The target is the mercuric resistance operon regulatory protein.

Target sequence: MKFRIGELADKCGVNKETIRYYERLGLIPEPERTEKGYRMYSQQTVDRLHFIKRMQELGFTLNEIDKLLGVVDRDEAKCRDMYDFTILKIEDIQRKIEDLKRIERMLMDLKERCPENKDIYECPIIETLMKK

Starting nanobody, numbered sequentially along the chain: EVKLVESGGGLVQPGGSLRLSCAASGSIYEIILMGWYRQTPGKQRDLVADIDINRRIYYGDSVKGRFTISRDNTKNTVYLQMNSLKPEDTAVYYCYGLDSLTNGYWGQGTQVTVSS

All structures and changes in binding described here are computed predictions, and none has been measured.

## Design 1: position 50

The nanobody gets proline in place of Asp50, a CDR2 residue that forms a salt bridge with the target's Arg24. The modelled interface deteriorates sharply, and no reliable binding pose emerges. Proline cannot pair with arginine's positive charge, and it may also distort the local backbone.

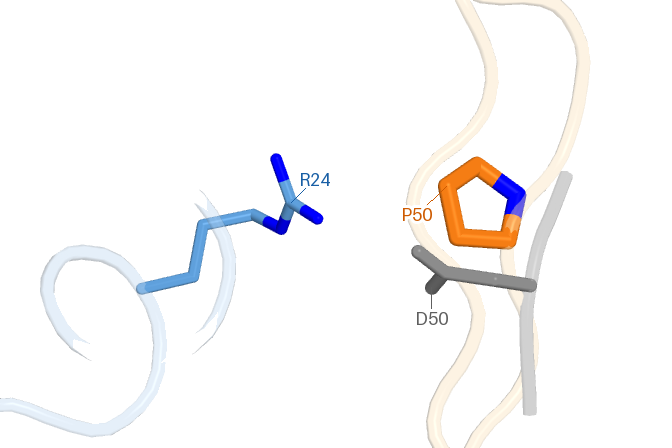
Proline in place of Asp50 near Arg24, with the old side chain gray, the new one orange and target residues blue. The close-ups each come from a single predicted structure, whose polar contacts are dashed; the text goes by what most predictions agree on, which may be fewer bonds.

## Design 2: position 56

Lysine goes in place of Arg56 in CDR2, which rests against the target's Leu25. Expected affinity stays about the same, so the change is not kept. Lysine still reaches Leu25, probably because both side chains offer a long aliphatic stem. The binder's Asn54 loses its hydrogen bond to the target's Asn63, at no apparent overall cost.

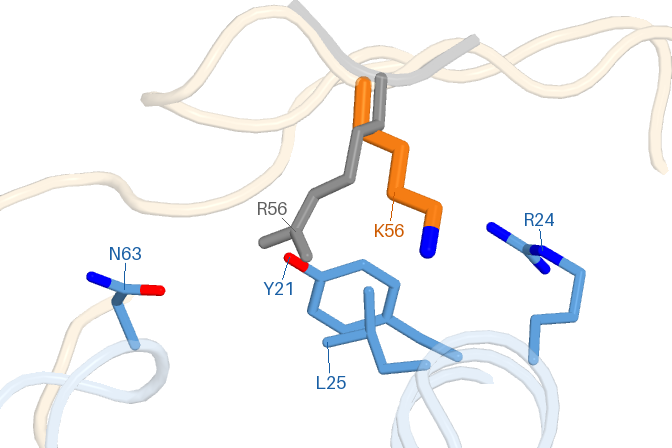
Lysine in place of Arg56, with the target's Tyr21, Arg24, Leu25 and Asn63.

## Design 3: position 52

Next is alanine in place of Asp52, a CDR2 residue that both hydrogen-bonds to and packs against the target's Tyr21. The modelled interaction gets much weaker, leaving no dependable pose. A methyl group cannot accept a hydrogen bond, which suggests that this polar contact helps anchor the loop.

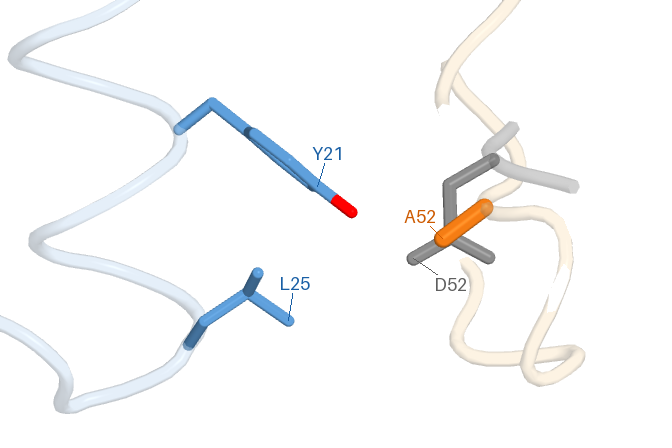
Alanine in place of Asp52, beside the target's Tyr21 and Leu25.

## Design 4: position 50

This design has serine in place of Asp50, the partner of the target's Arg24. The change is expected to reduce affinity severely, and the nanobody's placement becomes uncertain. Serine is polar and lacks proline's backbone constraints, so the missing salt bridge is the likeliest explanation for both results.

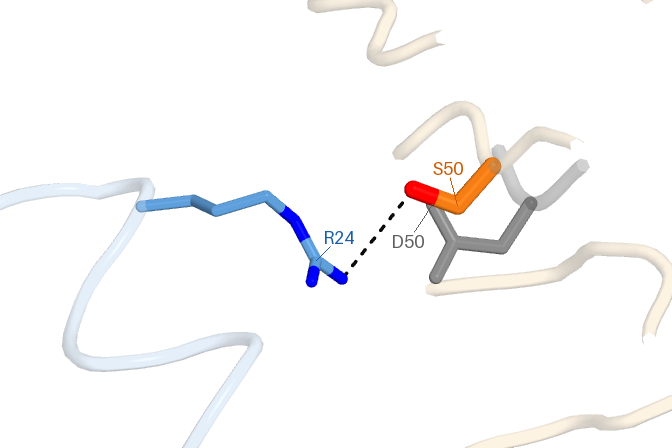
Serine in place of Asp50, with the target's Arg24.

## Design 5: position 98

In CDR3, histidine goes in place of Leu98, which lies against the target's Thr18 and Tyr21. The modelled interface is no better or worse, and leucine stays. Histidine touches the same two residues, while the binder's Ile32 shifts from the target's Leu62 to Tyr21. The site seems to accept different shapes that cover this helix surface.

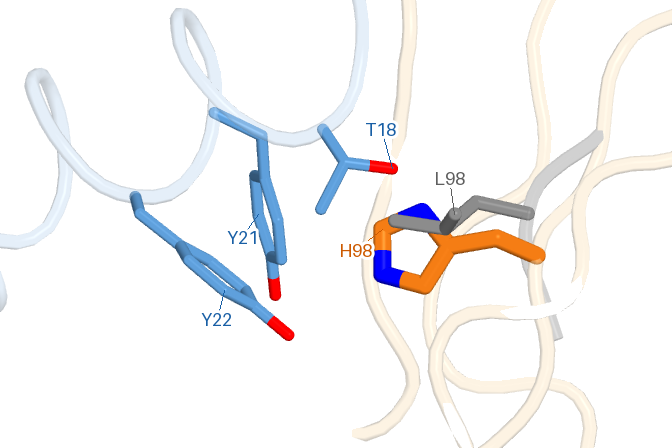
Histidine in place of Leu98, facing the target's Thr18, Tyr21 and Tyr22.

## Design 6: position 55

Here the change is methionine in place of Arg55, a CDR2 residue with no consistent target contact. Predicted affinity hardly moves, and the change is dropped. Methionine finds no lasting partner either, presumably because this position lies outside the interface.

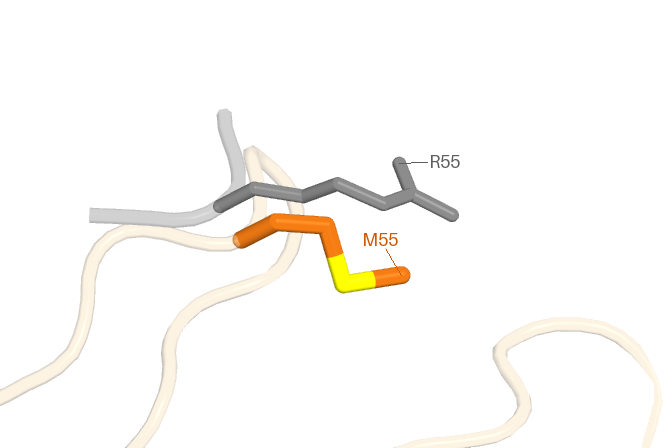
Methionine in place of Arg55, with no target residue near enough to draw.

## Design 7: position 104

CDR3 receives tyrosine in place of Gly104, which only grazes Asn15 in a target loop. The modelled interaction is essentially unchanged. The new ring does pack against Asn15, but extra contact there apparently adds little. The starting nanobody remains the best design so far.

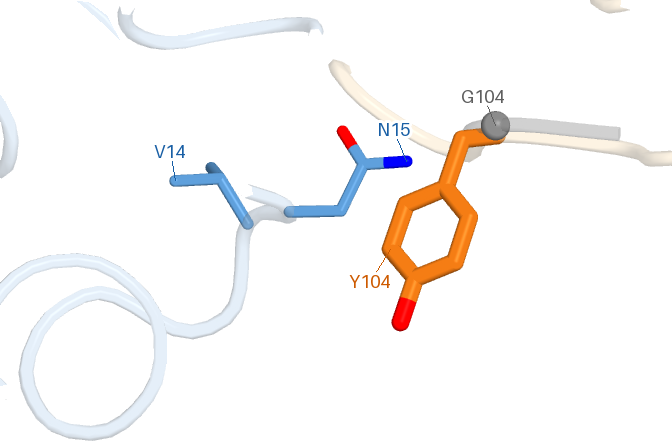
Tyrosine in place of Gly104, near the target's Val14 and Asn15.

## Design 8: positions 33, 52 and 96

Three changes come together: isoleucine in place of Leu33 in CDR1, isoleucine in place of Asp52, and serine in place of Tyr96 in CDR3. Leu33 packs against the target's Tyr21, as does Asp52, which also hydrogen-bonds to it. Tyr96 hydrogen-bonds to the target's Asn15 and leans on Glu17.

The modelled interface deteriorates badly, with no credible pose. Given design 3, losing Asp52 could be enough, but the three effects cannot be separated.

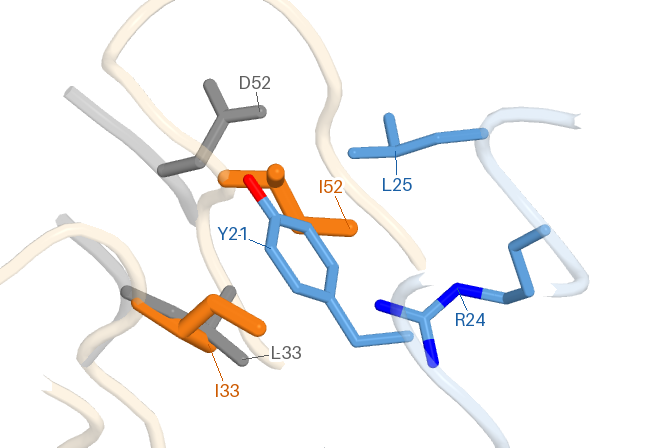
Isoleucine in place of both Asp52 and Leu33, overlaid on the earlier pose with the target's Tyr21, Arg24 and Leu25.

## Design 9: position 54

Aspartate goes in place of Asn54, the CDR2 residue that hydrogen-bonds to the target's Asn63. This is expected to enhance affinity, and it becomes the best design so far. The same hydrogen bond remains, so the contacts alone do not explain the gain. A charged carboxylate may simply be a better acceptor than an amide.

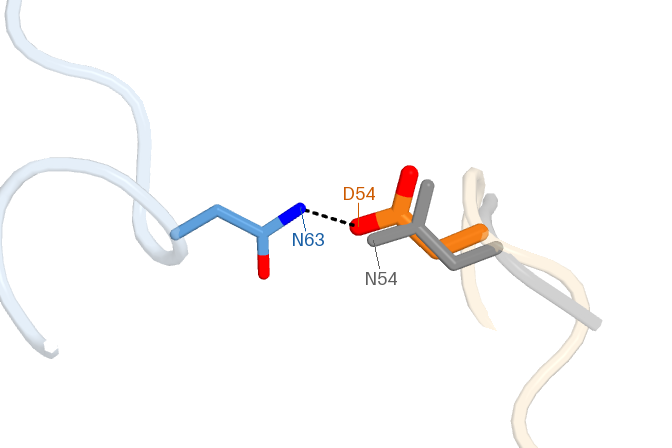
Aspartate in place of Asn54, with the target's Asn63.

## Design 10: position 102

With Asp54 retained, serine goes in place of Thr102 in CDR3, which only brushes the target's Val14, Tyr22, Lys53 and Gln56. The modelled interaction gets much stronger, and Ser102 is carried forward.

Serine hydrogen-bonds to Tyr22 and Gln56 and packs against Lys53. Other binder residues gain packing too: Tyr96 with the target's Asn15, Leu98 with Tyr22, and Leu101 with Gln56. Removing threonine's methyl group probably lets the hydroxyl reach its partners and the loop settle closer.

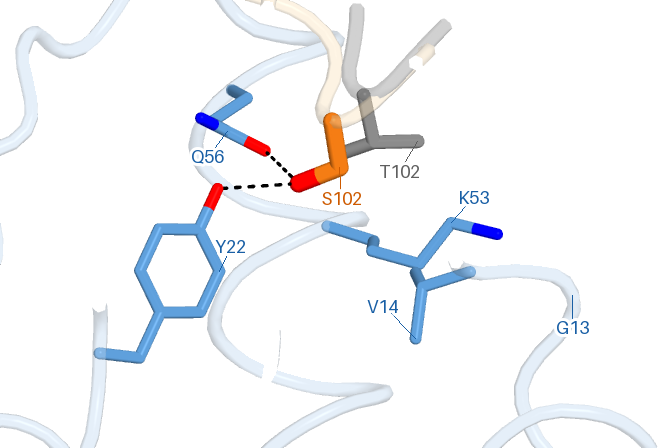
Serine in place of Thr102, among the target's Gly13, Val14, Tyr22, Lys53 and Gln56.

## Design 11: position 102

Now asparagine goes in place of Ser102, which bonds to the target's Tyr22 and Gln56 and touches Lys53. The modelled interface deteriorates, so serine stays.

Asparagine keeps both hydrogen bonds but packs against the target's Val14 instead of Lys53. The binder's Leu98 loses Tyr22, and its Tyr96 trades packing on Asn15 and a hydrogen bond to Thr18 for a hydrogen bond to Asn15. As with threonine, extra bulk seems to keep the loop from seating well.

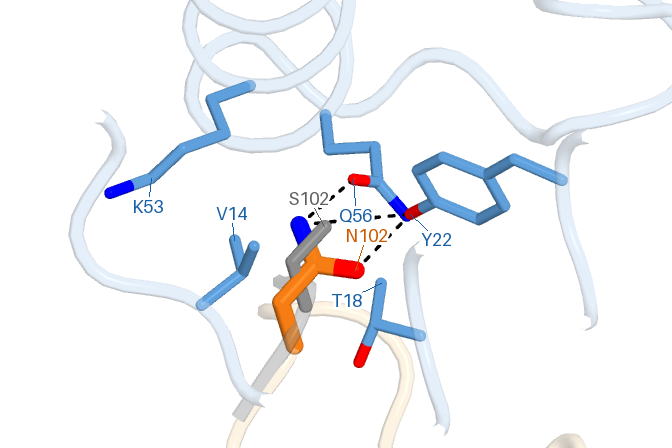
Asparagine in place of Ser102, with the target's Val14, Thr18, Tyr22, Lys53 and Gln56.

## Design 12: position 96

This design puts leucine in place of Tyr96, which now packs against the target's Asn15 and Glu17 and hydrogen-bonds to Thr18. The change is expected to reduce affinity greatly and is discarded. Leucine keeps only Glu17, and the binder's Leu98 loses the target's Tyr21 and Tyr22. Tyrosine's ring may both cover the target and support the neighbouring packing.

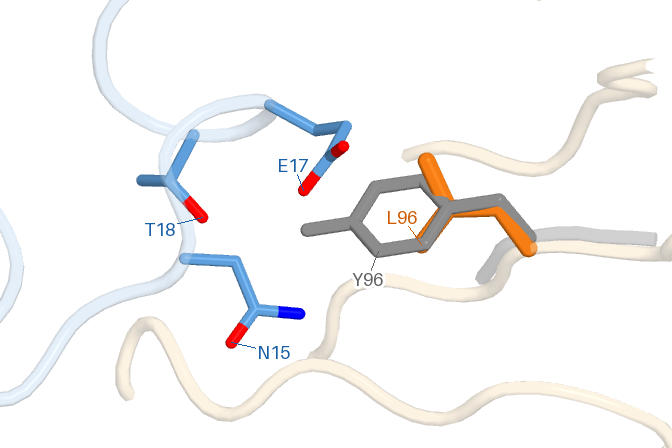
Leucine in place of Tyr96, beside the target's Asn15, Glu17 and Thr18.

## Design 13: positions 33, 96 and 98

The changes are tyrosine in place of Leu33, phenylalanine in place of Tyr96, and isoleucine in place of Leu98. On the target, Leu33 touches Tyr21, Tyr96 contacts Asn15, Glu17 and Thr18, and Leu98 covers Thr18, Tyr21 and Tyr22. The modelled interface improves, and all three enter the best design so far.

Tyr33 packs against Tyr21, Phe96 keeps Asn15 and Glu17 without the hydrogen bond to Thr18, and Ile98 keeps Thr18 and Tyr21. Aromatic packing at 33 could help, though no single change can be credited. At 96, the ring appears to matter more than the hydroxyl.

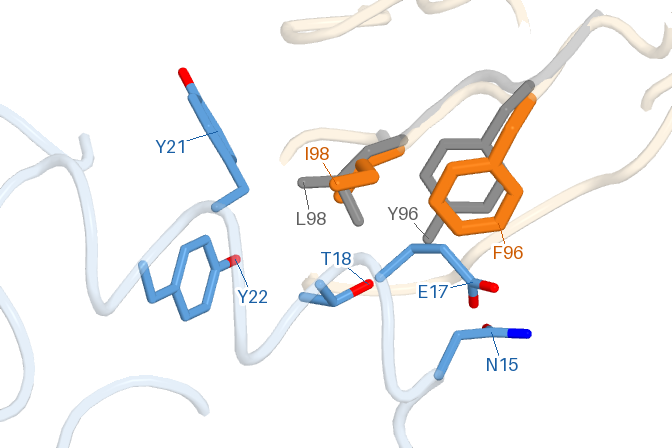
Phenylalanine in place of Tyr96 and isoleucine in place of Leu98, with the target's Asn15, Glu17, Thr18, Tyr21 and Tyr22.

## Design 14: position 98

Leucine returns in place of Ile98, which rests on the target's Thr18 and Tyr21. The modelled interaction holds roughly steady, so isoleucine stays. Leucine also reaches the target's Tyr22, to no evident benefit. The previous gain therefore probably comes from position 33, position 96 or both.

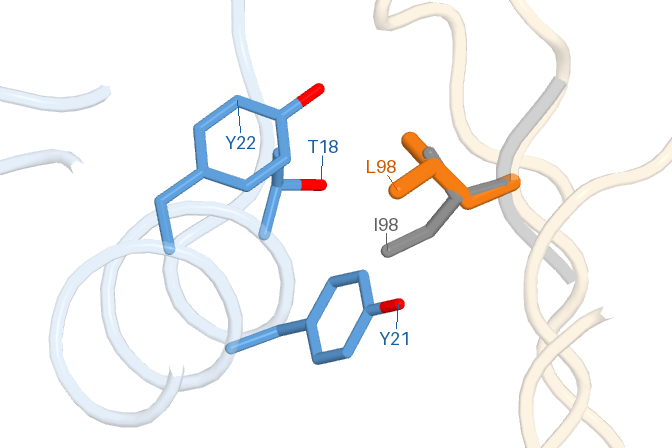
Leucine in place of Ile98, facing the target's Thr18, Tyr21 and Tyr22.

## Design 15: positions 56, 58 and 96

This design combines aspartate in place of Arg56, phenylalanine in place of Tyr58 in CDR2, and tyrosine in place of Phe96. Arg56 packs against the target's Leu25, Tyr58 against Arg24, and Phe96 against Asn15 and Glu17. The modelled interaction gets weaker, and none of the changes is kept.

Asp56 has no stable target contact, Phe58 still touches Arg24, and Tyr96 keeps its packing while adding hydrogen bonds to Asn15 and Thr18. Losing the Leu25 contact is a plausible cause, but it is not tested alone.

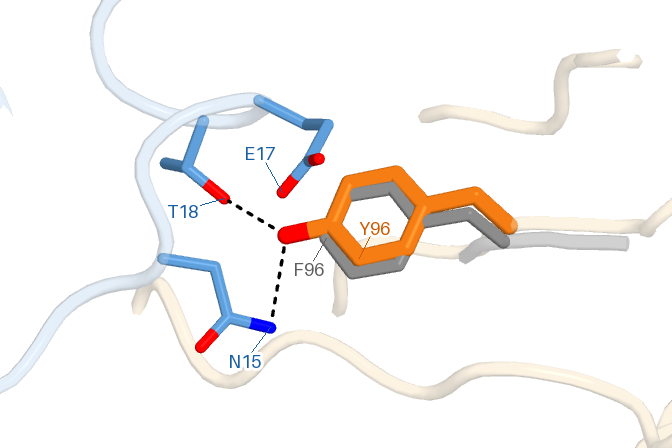
Tyrosine in place of Phe96, with the target's Asn15, Glu17 and Thr18.

## What the predictions favor

The best overall is design 13, which carries Tyr33, Asp54, Phe96, Ile98 and Ser102. It has a confidently modelled interface and is expected to bind much more strongly than the starting nanobody.

Final sequence: EVKLVESGGGLVQPGGSLRLSCAASGSIYEIIYMGWYRQTPGKQRDLVADIDIDRRIYYGDSVKGRFTISRDNTKNTVYLQMNSLKPEDTAVYYCFGIDSLSNGYWGQGTQVTVSS

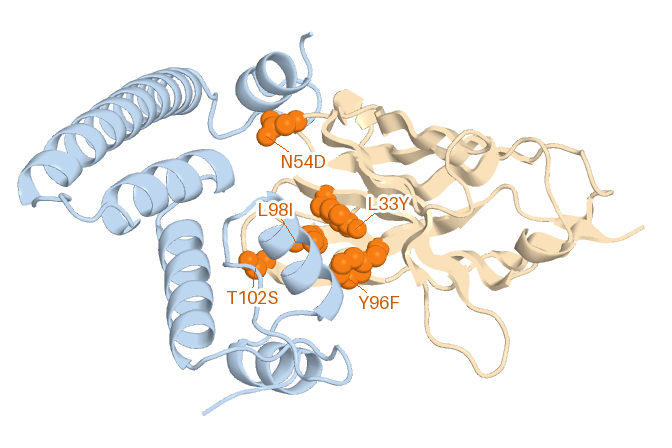
The final complex, with the target pale blue, the binder pale orange and side chains that differ from the start as orange spheres.

The predictions favor a binder that covers the target helix running from Glu17 to Leu25. In CDR2, that means Asp50 paired with the target's Arg24, Asp52 bonded to Tyr21, and aspartate over asparagine at 54, facing Asn63. A long side chain at binder position 56 maintains contact with Leu25. In CDR1, the best design sets Tyr33 against the target's Tyr21.

In CDR3, the predictions favor an aromatic ring at 96 against the target's Asn15 and Glu17, and a small serine at 102 bonded to Tyr22 and Gln56. Position 98 accepts leucine, isoleucine or histidine in the backgrounds tried, while the changes at 55 and 104 offer nothing. Avoid removing Asp50 or Asp52, losing the ring at 96, or adding bulk at 102.